# Substitutions in a minibinder against the LktB peptidase C39 domain

The target was the peptidase C39 domain of the leukotoxin translocation ATP-binding protein LktB from Mannheimia haemolytica.

Target sequence: MEANHQRNDLGLVALTMLAQYHNISLNPEEIKHKFDLDGKGLSLTSWLLAAKSLALKAKHIKKEISRLHLVNLPALVWQDNGKHFLLVKVDTDNNRYLTYNLEQDAPQILSQDEFEACYQGQLILV

Starting binder sequence: MTEKEKEKEKEAEKKLEKIYKSVKEYAELLKDDRNGRMLAFLLKKFLRSDTRETNVEKLKAAEEAFEWLENTLEEVLKRRAAEE

Co-folded model of the target and the binder:
Amino acid sequence: MEANHQRNDLGLVALTMLAQYHNISLNPEEIKHKFDLDGKGLSLTSWLLAAKSLALKAKHIKKEISRLHLVNLPALVWQDNGKHFLLVKVDTDNNRYLTYNLEQDAPQILSQDEFEACYQGQLILV
Amino acid sequence: MTEKEKEKEKEAEKKLEKIYKSVKEYAELLKDDRNGRMLAFLLKKFLRSDTRETNVEKLKAAEEAFEWLENTLEEVLKRRAAEE
């Protein structure tokens, strides 16, 4: 794994952002050292342990797109390929999804087709 | 960069600053609403970042999310009025 790949650990980016949101002090290099066990980015299990170490109450769930309106958003969308993003709000009337793209560090509005193309059914509630 | 493009950049810059001021105000009004607080936080962070090459591109990315924030604020204020 190249250094640029490791610098783009979107799990670590998400955890850092969520800690800031909750006014929790986080040292990204310390978290990486303690919890990035193979140097390939935080696994789901390691992410949850890192969150727990910061006193962030995190719960991993699986949820179908048709049920997302029942989820207490915002939530972290966990992706097996590491392309995690935040889901902030769902507009069911217009089938639109307000997300935050962690890689581009920007808000992004996804259509139904765009969201279906990437969503794998996993969320972390924080 | 053409003169037309420079004028659009200046107009975008002014709109971005107006949006940023509004997001700061809305963040305080939304501090007790889970969804709105996060959206305001994310927008505030994005608006001060340098991840976009031009202000026109940054405005394009921010505008619709800001509309969602405005709608969220309206919903929260209406809910609070109904609870009184």

All structures and outcomes reported here were computed, and none was measured in an experiment.

Variant 1. L42V was predicted to bind worse than the starting design, which remained the incumbent. In the binder's second helix, Leu42 lay against target Met17, Leu86 and Tyr100. Valine, shorter by a carbon, kept Met17 and Tyr100 but no longer reached Leu86, which suggested that it left this hydrophobic patch incompletely covered.

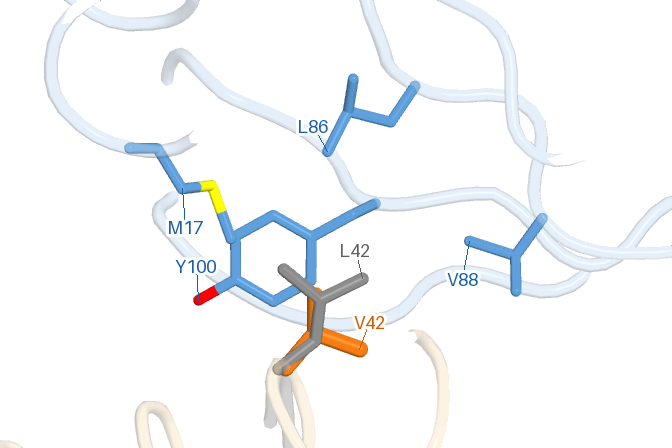
L42V, with the old side chain in gray, the new one in orange, and target Met17, Leu86, Val88 and Tyr100 in blue. The close-ups each come from a single predicted structure, whose polar contacts are dashed; the text goes by what most predictions agree on, which may be fewer bonds.

Variant 2. A65W came out far behind in the prediction and was dropped. Ala65, in the binder's third helix, rested on target Pro107, whereas tryptophan also touched target Val88, Leu98, Thr99, Tyr100 and Ile109. Meanwhile, binder Arg34 lost its hydrogen bonds to the target backbone at Asn72, Leu73 and Pro74. The large ring probably shifted the binder's seating, at a cost that its added contacts could not repay.

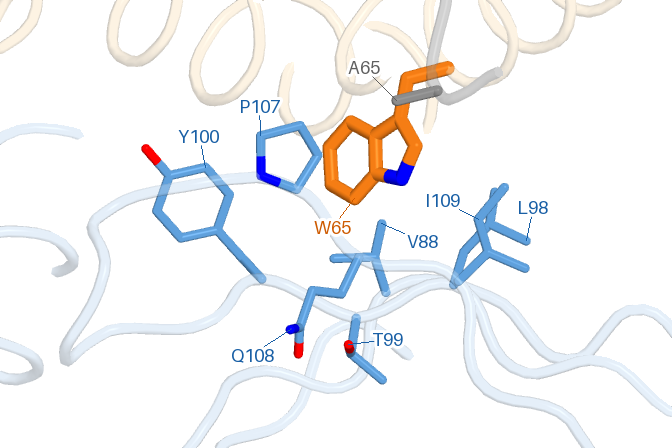
A65W with target Val88, Leu98, Tyr100, Pro107 and Ile109.

Variant 3. With L42I, predicted binding was worse, and the starting design stayed in place. Like valine, isoleucine retained target Met17 and Tyr100 and lost Leu86. Since isoleucine matches leucine in size, shape was the likely cause: both replacements branch next to the backbone, whereas leucine branches farther out and is also better suited to a helix.

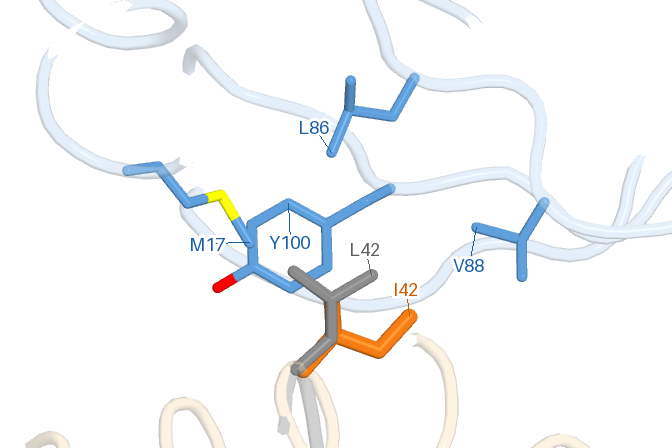
L42I with target Met17, Leu86, Val88 and Tyr100.

Variant 4. A61R was predicted to bind better and became the incumbent. Alanine at this third-helix position had only grazed target Pro107. Arginine hydrogen-bonded to target Gln104 and the Pro107 backbone and lay against Ala106, although the salt bridge between binder Glu64 and target Arg96 disappeared. The gain plausibly came from a side chain long enough to engage this stretch of the target.

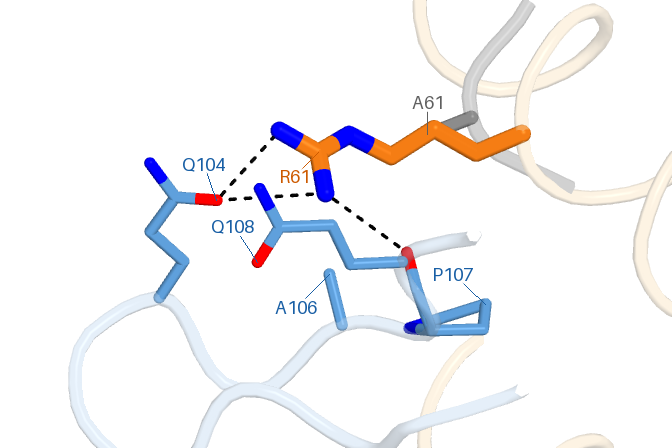
A61R beside target Gln104, Ala106, Pro107 and Gln108.

Variant 5. K45R came out about level with the incumbent and was not kept. Lys45, in the binder's second helix, touched target Met17 and formed a salt bridge with Asp105. Arginine preserved both interactions and added a hydrogen bond to target Gln20. Elsewhere, binder Arg34 lost its bonds to the target backbone at Asn72 and Leu73, which may have offset any benefit.

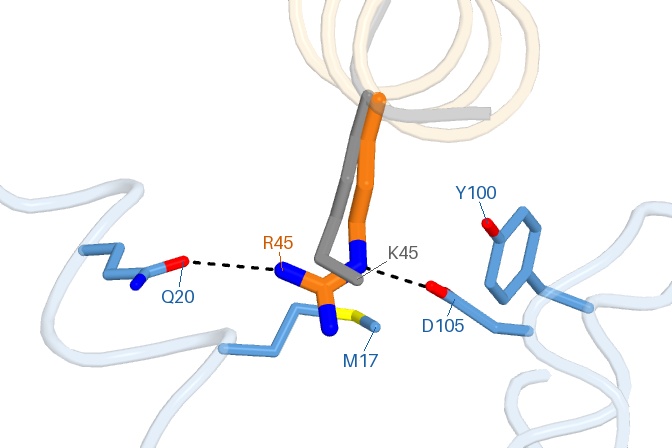
K45R with target Met17, Gln20, Tyr100 and Asp105.

Variant 6. The combination of R34Y, M38F, K45R and A81E left predicted binding essentially unchanged, so the incumbent stood. In the binder's second helix, Tyr34 kept the hydrogen bond to the backbone of target Val126 but gave up those to Asn72, Leu73 and Pro74, resting against Tyr21 and Pro74. Binder Phe38 retained methionine's contacts with target Tyr21 and Pro74 and added Leu18 and Leu86. Binder Arg45 again reached target Gln20, while position 81 in the third helix made no lasting contact before or after. Extra aromatic packing may have balanced the lost hydrogen bonds, but the effects could not be separated.

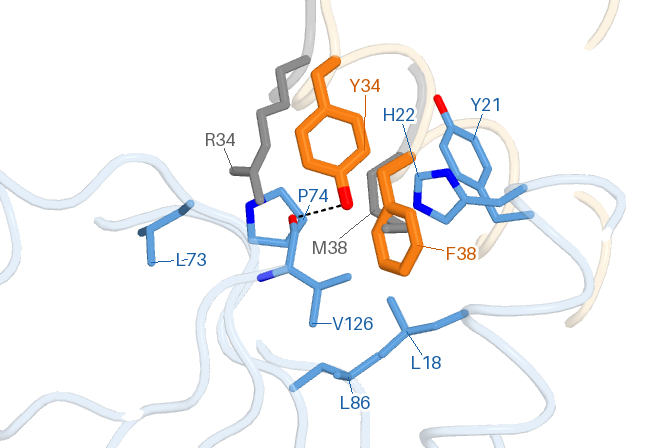
R34Y and M38F with target Leu18, Tyr21, Leu73, Pro74, Leu86 and Val126.

Variant 7. L39Q came out slightly ahead in the prediction and was carried forward with A61R. Leu39, in the binder's second helix, had touched target Val88 and Leu98, while glutamine touched only Leu98 in this structure. A polar amide can suit a partly exposed site, but no new hydrogen bond appeared, and the contacts did not explain the small gain.

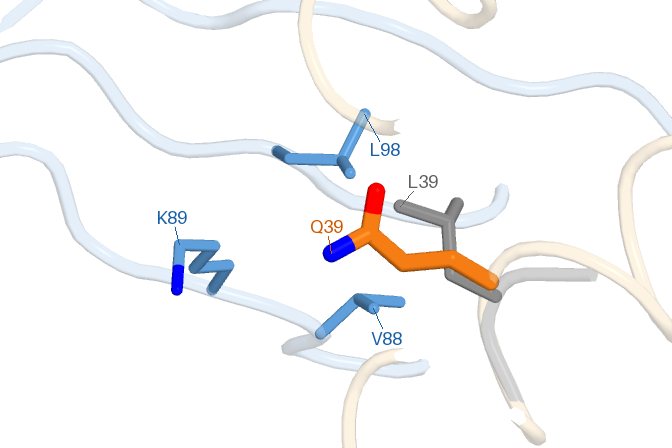
L39Q near target Val88, Lys89 and Leu98.

Variant 8. R61Y was predicted to bind about as well as the incumbent, which kept its arginine. Tyrosine lost the hydrogen bonds to target Gln104 and Pro107 and lay against Ala106 and Pro107, while binder Arg52 picked up a bond to the backbone of target Gln104. Nonpolar contact, perhaps helped by that new bond, appeared able to stand in for polar interactions at position 61.

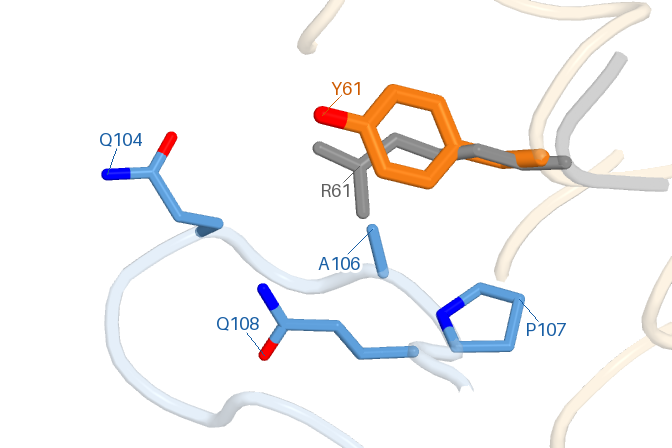
R61Y beside target Gln104, Ala106, Pro107 and Gln108.

Variant 9. K45E made no appreciable difference to the prediction and was not retained. Reversing the charge removed the salt bridge with target Asp105 and the contact with Met17, and glutamate hydrogen-bonded to target Gln20 instead. The salt bridge therefore seemed to contribute little, as is common for ion pairs that compete with water.

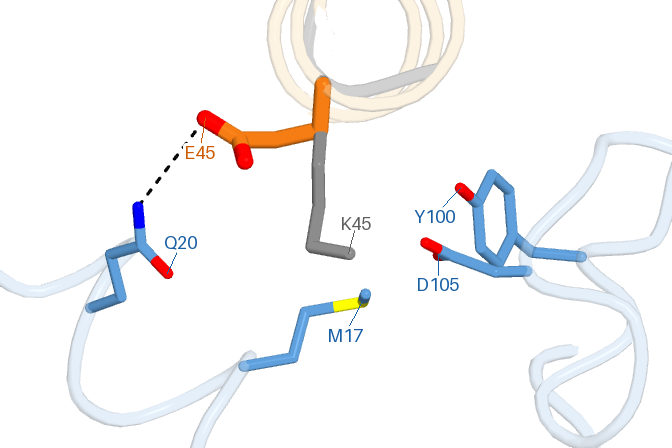
K45E with target Met17, Gln20, Tyr100 and Asp105.

Variant 10. Together, R37S, K45R, R48K and R52M were predicted to bind slightly better, and all four entered the incumbent. In the binder's second helix, Ser37 kept arginine's contact with target Tyr21 and added a hydrogen bond to it. Binder Arg45 bonded to target Gln20 while retaining Met17 and Asp105. Binder position 48 had no persistent contact as either residue, and Met52, in the following loop, only brushed target Ala106. Its neighbor, binder Thr51, gained a hydrogen bond to the backbone of target Gln104. No single substitution could be credited, and K45R alone had been neutral on an earlier incumbent.

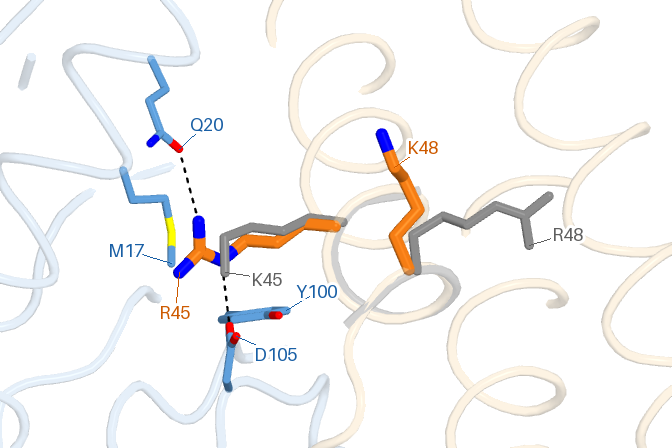
K45R and R48K with target Met17, Gln20, Tyr100 and Asp105.

Variant 11. A variant carrying R34K, T51S, R61I and W68F roughly tied with the incumbent in the prediction and was set aside. Of arginine's bonds to the target backbone, binder Lys34 kept only the one to Val126. Binder Ser51 bonded to the backbone of target Asp105 in place of Gln104, and binder Ile61 exchanged hydrogen bonds for nonpolar contact with target Pro107. In the third helix, binder Phe68 still covered target Lys89, Asp91, Arg96, Leu98 and Ile109, but lost Val90 and Tyr97. A new salt bridge between binder Glu67 and target Arg96 may have partly compensated for these losses.

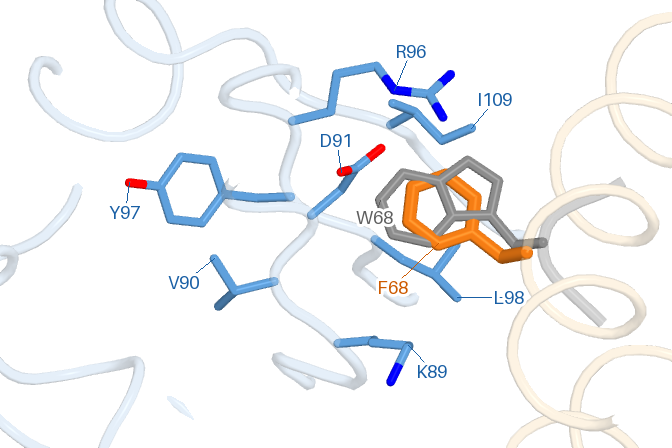
W68F with target Lys89, Val90, Asp91, Arg96, Tyr97, Leu98 and Ile109.

Variant 12. R45N came out neither ahead nor behind in the prediction, and Arg45 stayed. The shorter, uncharged asparagine gave up target Met17, Gln20 and the salt bridge, forming hydrogen bonds to target Tyr100 and Asp105 instead. Along with the lysine and glutamate results, this suggested that varied polar side chains could each find a partner here.

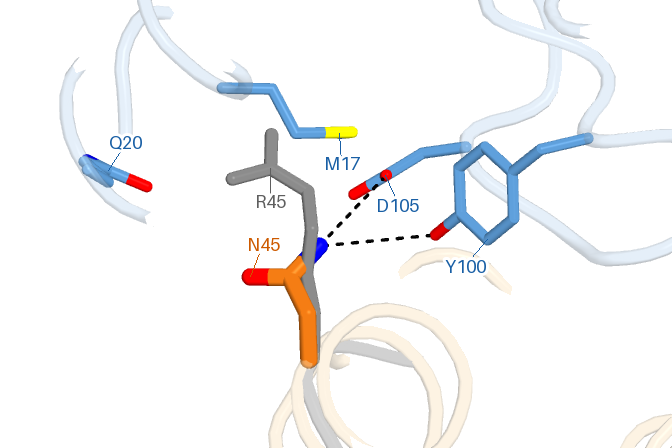
R45N with target Met17, Gln20, Tyr100 and Asp105.

Variant 13. N35F fell behind the incumbent in the prediction and was discarded. Asn35, in the binder's second helix, hydrogen-bonded to the target backbone at Leu73 and Val88 and touched Pro74. Phenylalanine leaned on target Leu73 and Lys89, but its ring could not replace those bonds. Leaving the backbone groups without their partner was a likely cost, and binder Leu42 also lost contact with target Met17.

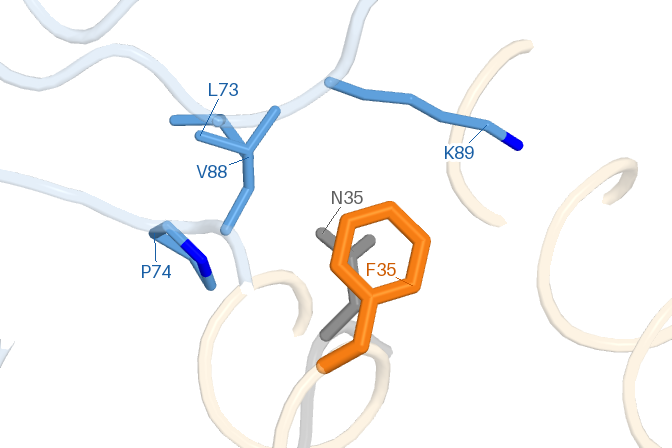
N35F among target Leu73, Pro74, Val88 and Lys89.

Variant 14. After S37N, predicted binding was about the same, and the incumbent kept Ser37. Both serine and asparagine touched target Tyr21 and hydrogen-bonded to it, so these small polar residues appeared interchangeable at this site.

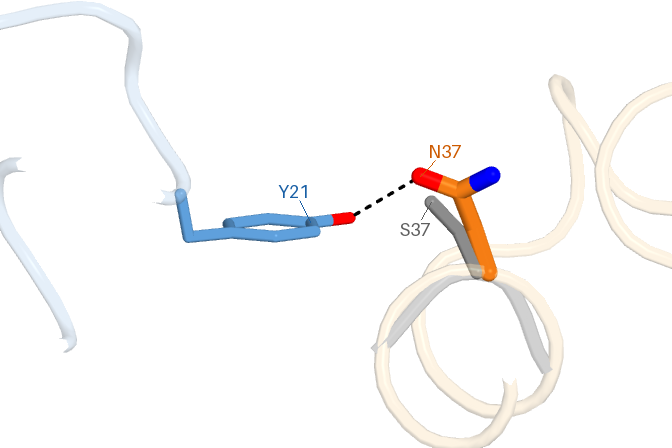
S37N beside target Tyr21.

The best design overall was variant 10, which carried R37S, L39Q, K45R, R48K, R52M and A61R. It was predicted to bind far better than the starting design, and its interface was modelled with confidence.

Final binder sequence: MTEKEKEKEKEAEKKLEKIYKSVKEYAELLKDDRNGSMQAFLLKRFLKSDTMETNVEKLKRAEEAFEWLENTLEEVLKRRAAEE

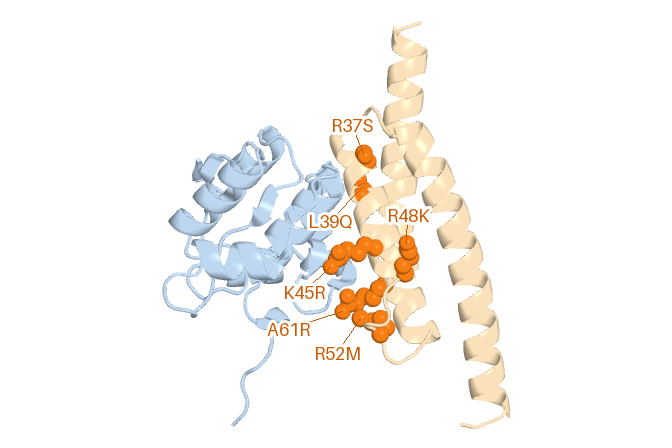
The final complex, with the target in pale blue, the binder in pale orange and the side chains that differ from the start as orange spheres.

Against this target, the predictions favored a binder that combined well-fitted nonpolar contacts with hydrogen bonds to the target backbone. On the binder's second helix, they favored leucine at position 42, spanning target Met17, Leu86 and Tyr100, and asparagine at 35, bonded to target Leu73 and Val88. Glutamine was slightly preferred to leucine at 39. On the third helix, they favored a small residue at 65 and a longer one at 61, where arginine outperformed alanine and tyrosine matched arginine near target Pro107.

The rest of the modelled interface included binder Arg34 bonded to target loop backbone, binder Met38 and Phe41 against target Tyr21, and binder Trp68 across the target strands bearing Lys89, Leu98 and Ile109. Replacements at binder positions 34, 38 and 68 were tolerated, though tested only in combinations, and position 68 was aromatic throughout. Position 45 accepted polar residues of either charge or none, and 37 accepted serine or asparagine. The predictions argued against valine or isoleucine at 42, phenylalanine at 35 and, most strongly, the bulk of tryptophan at 65.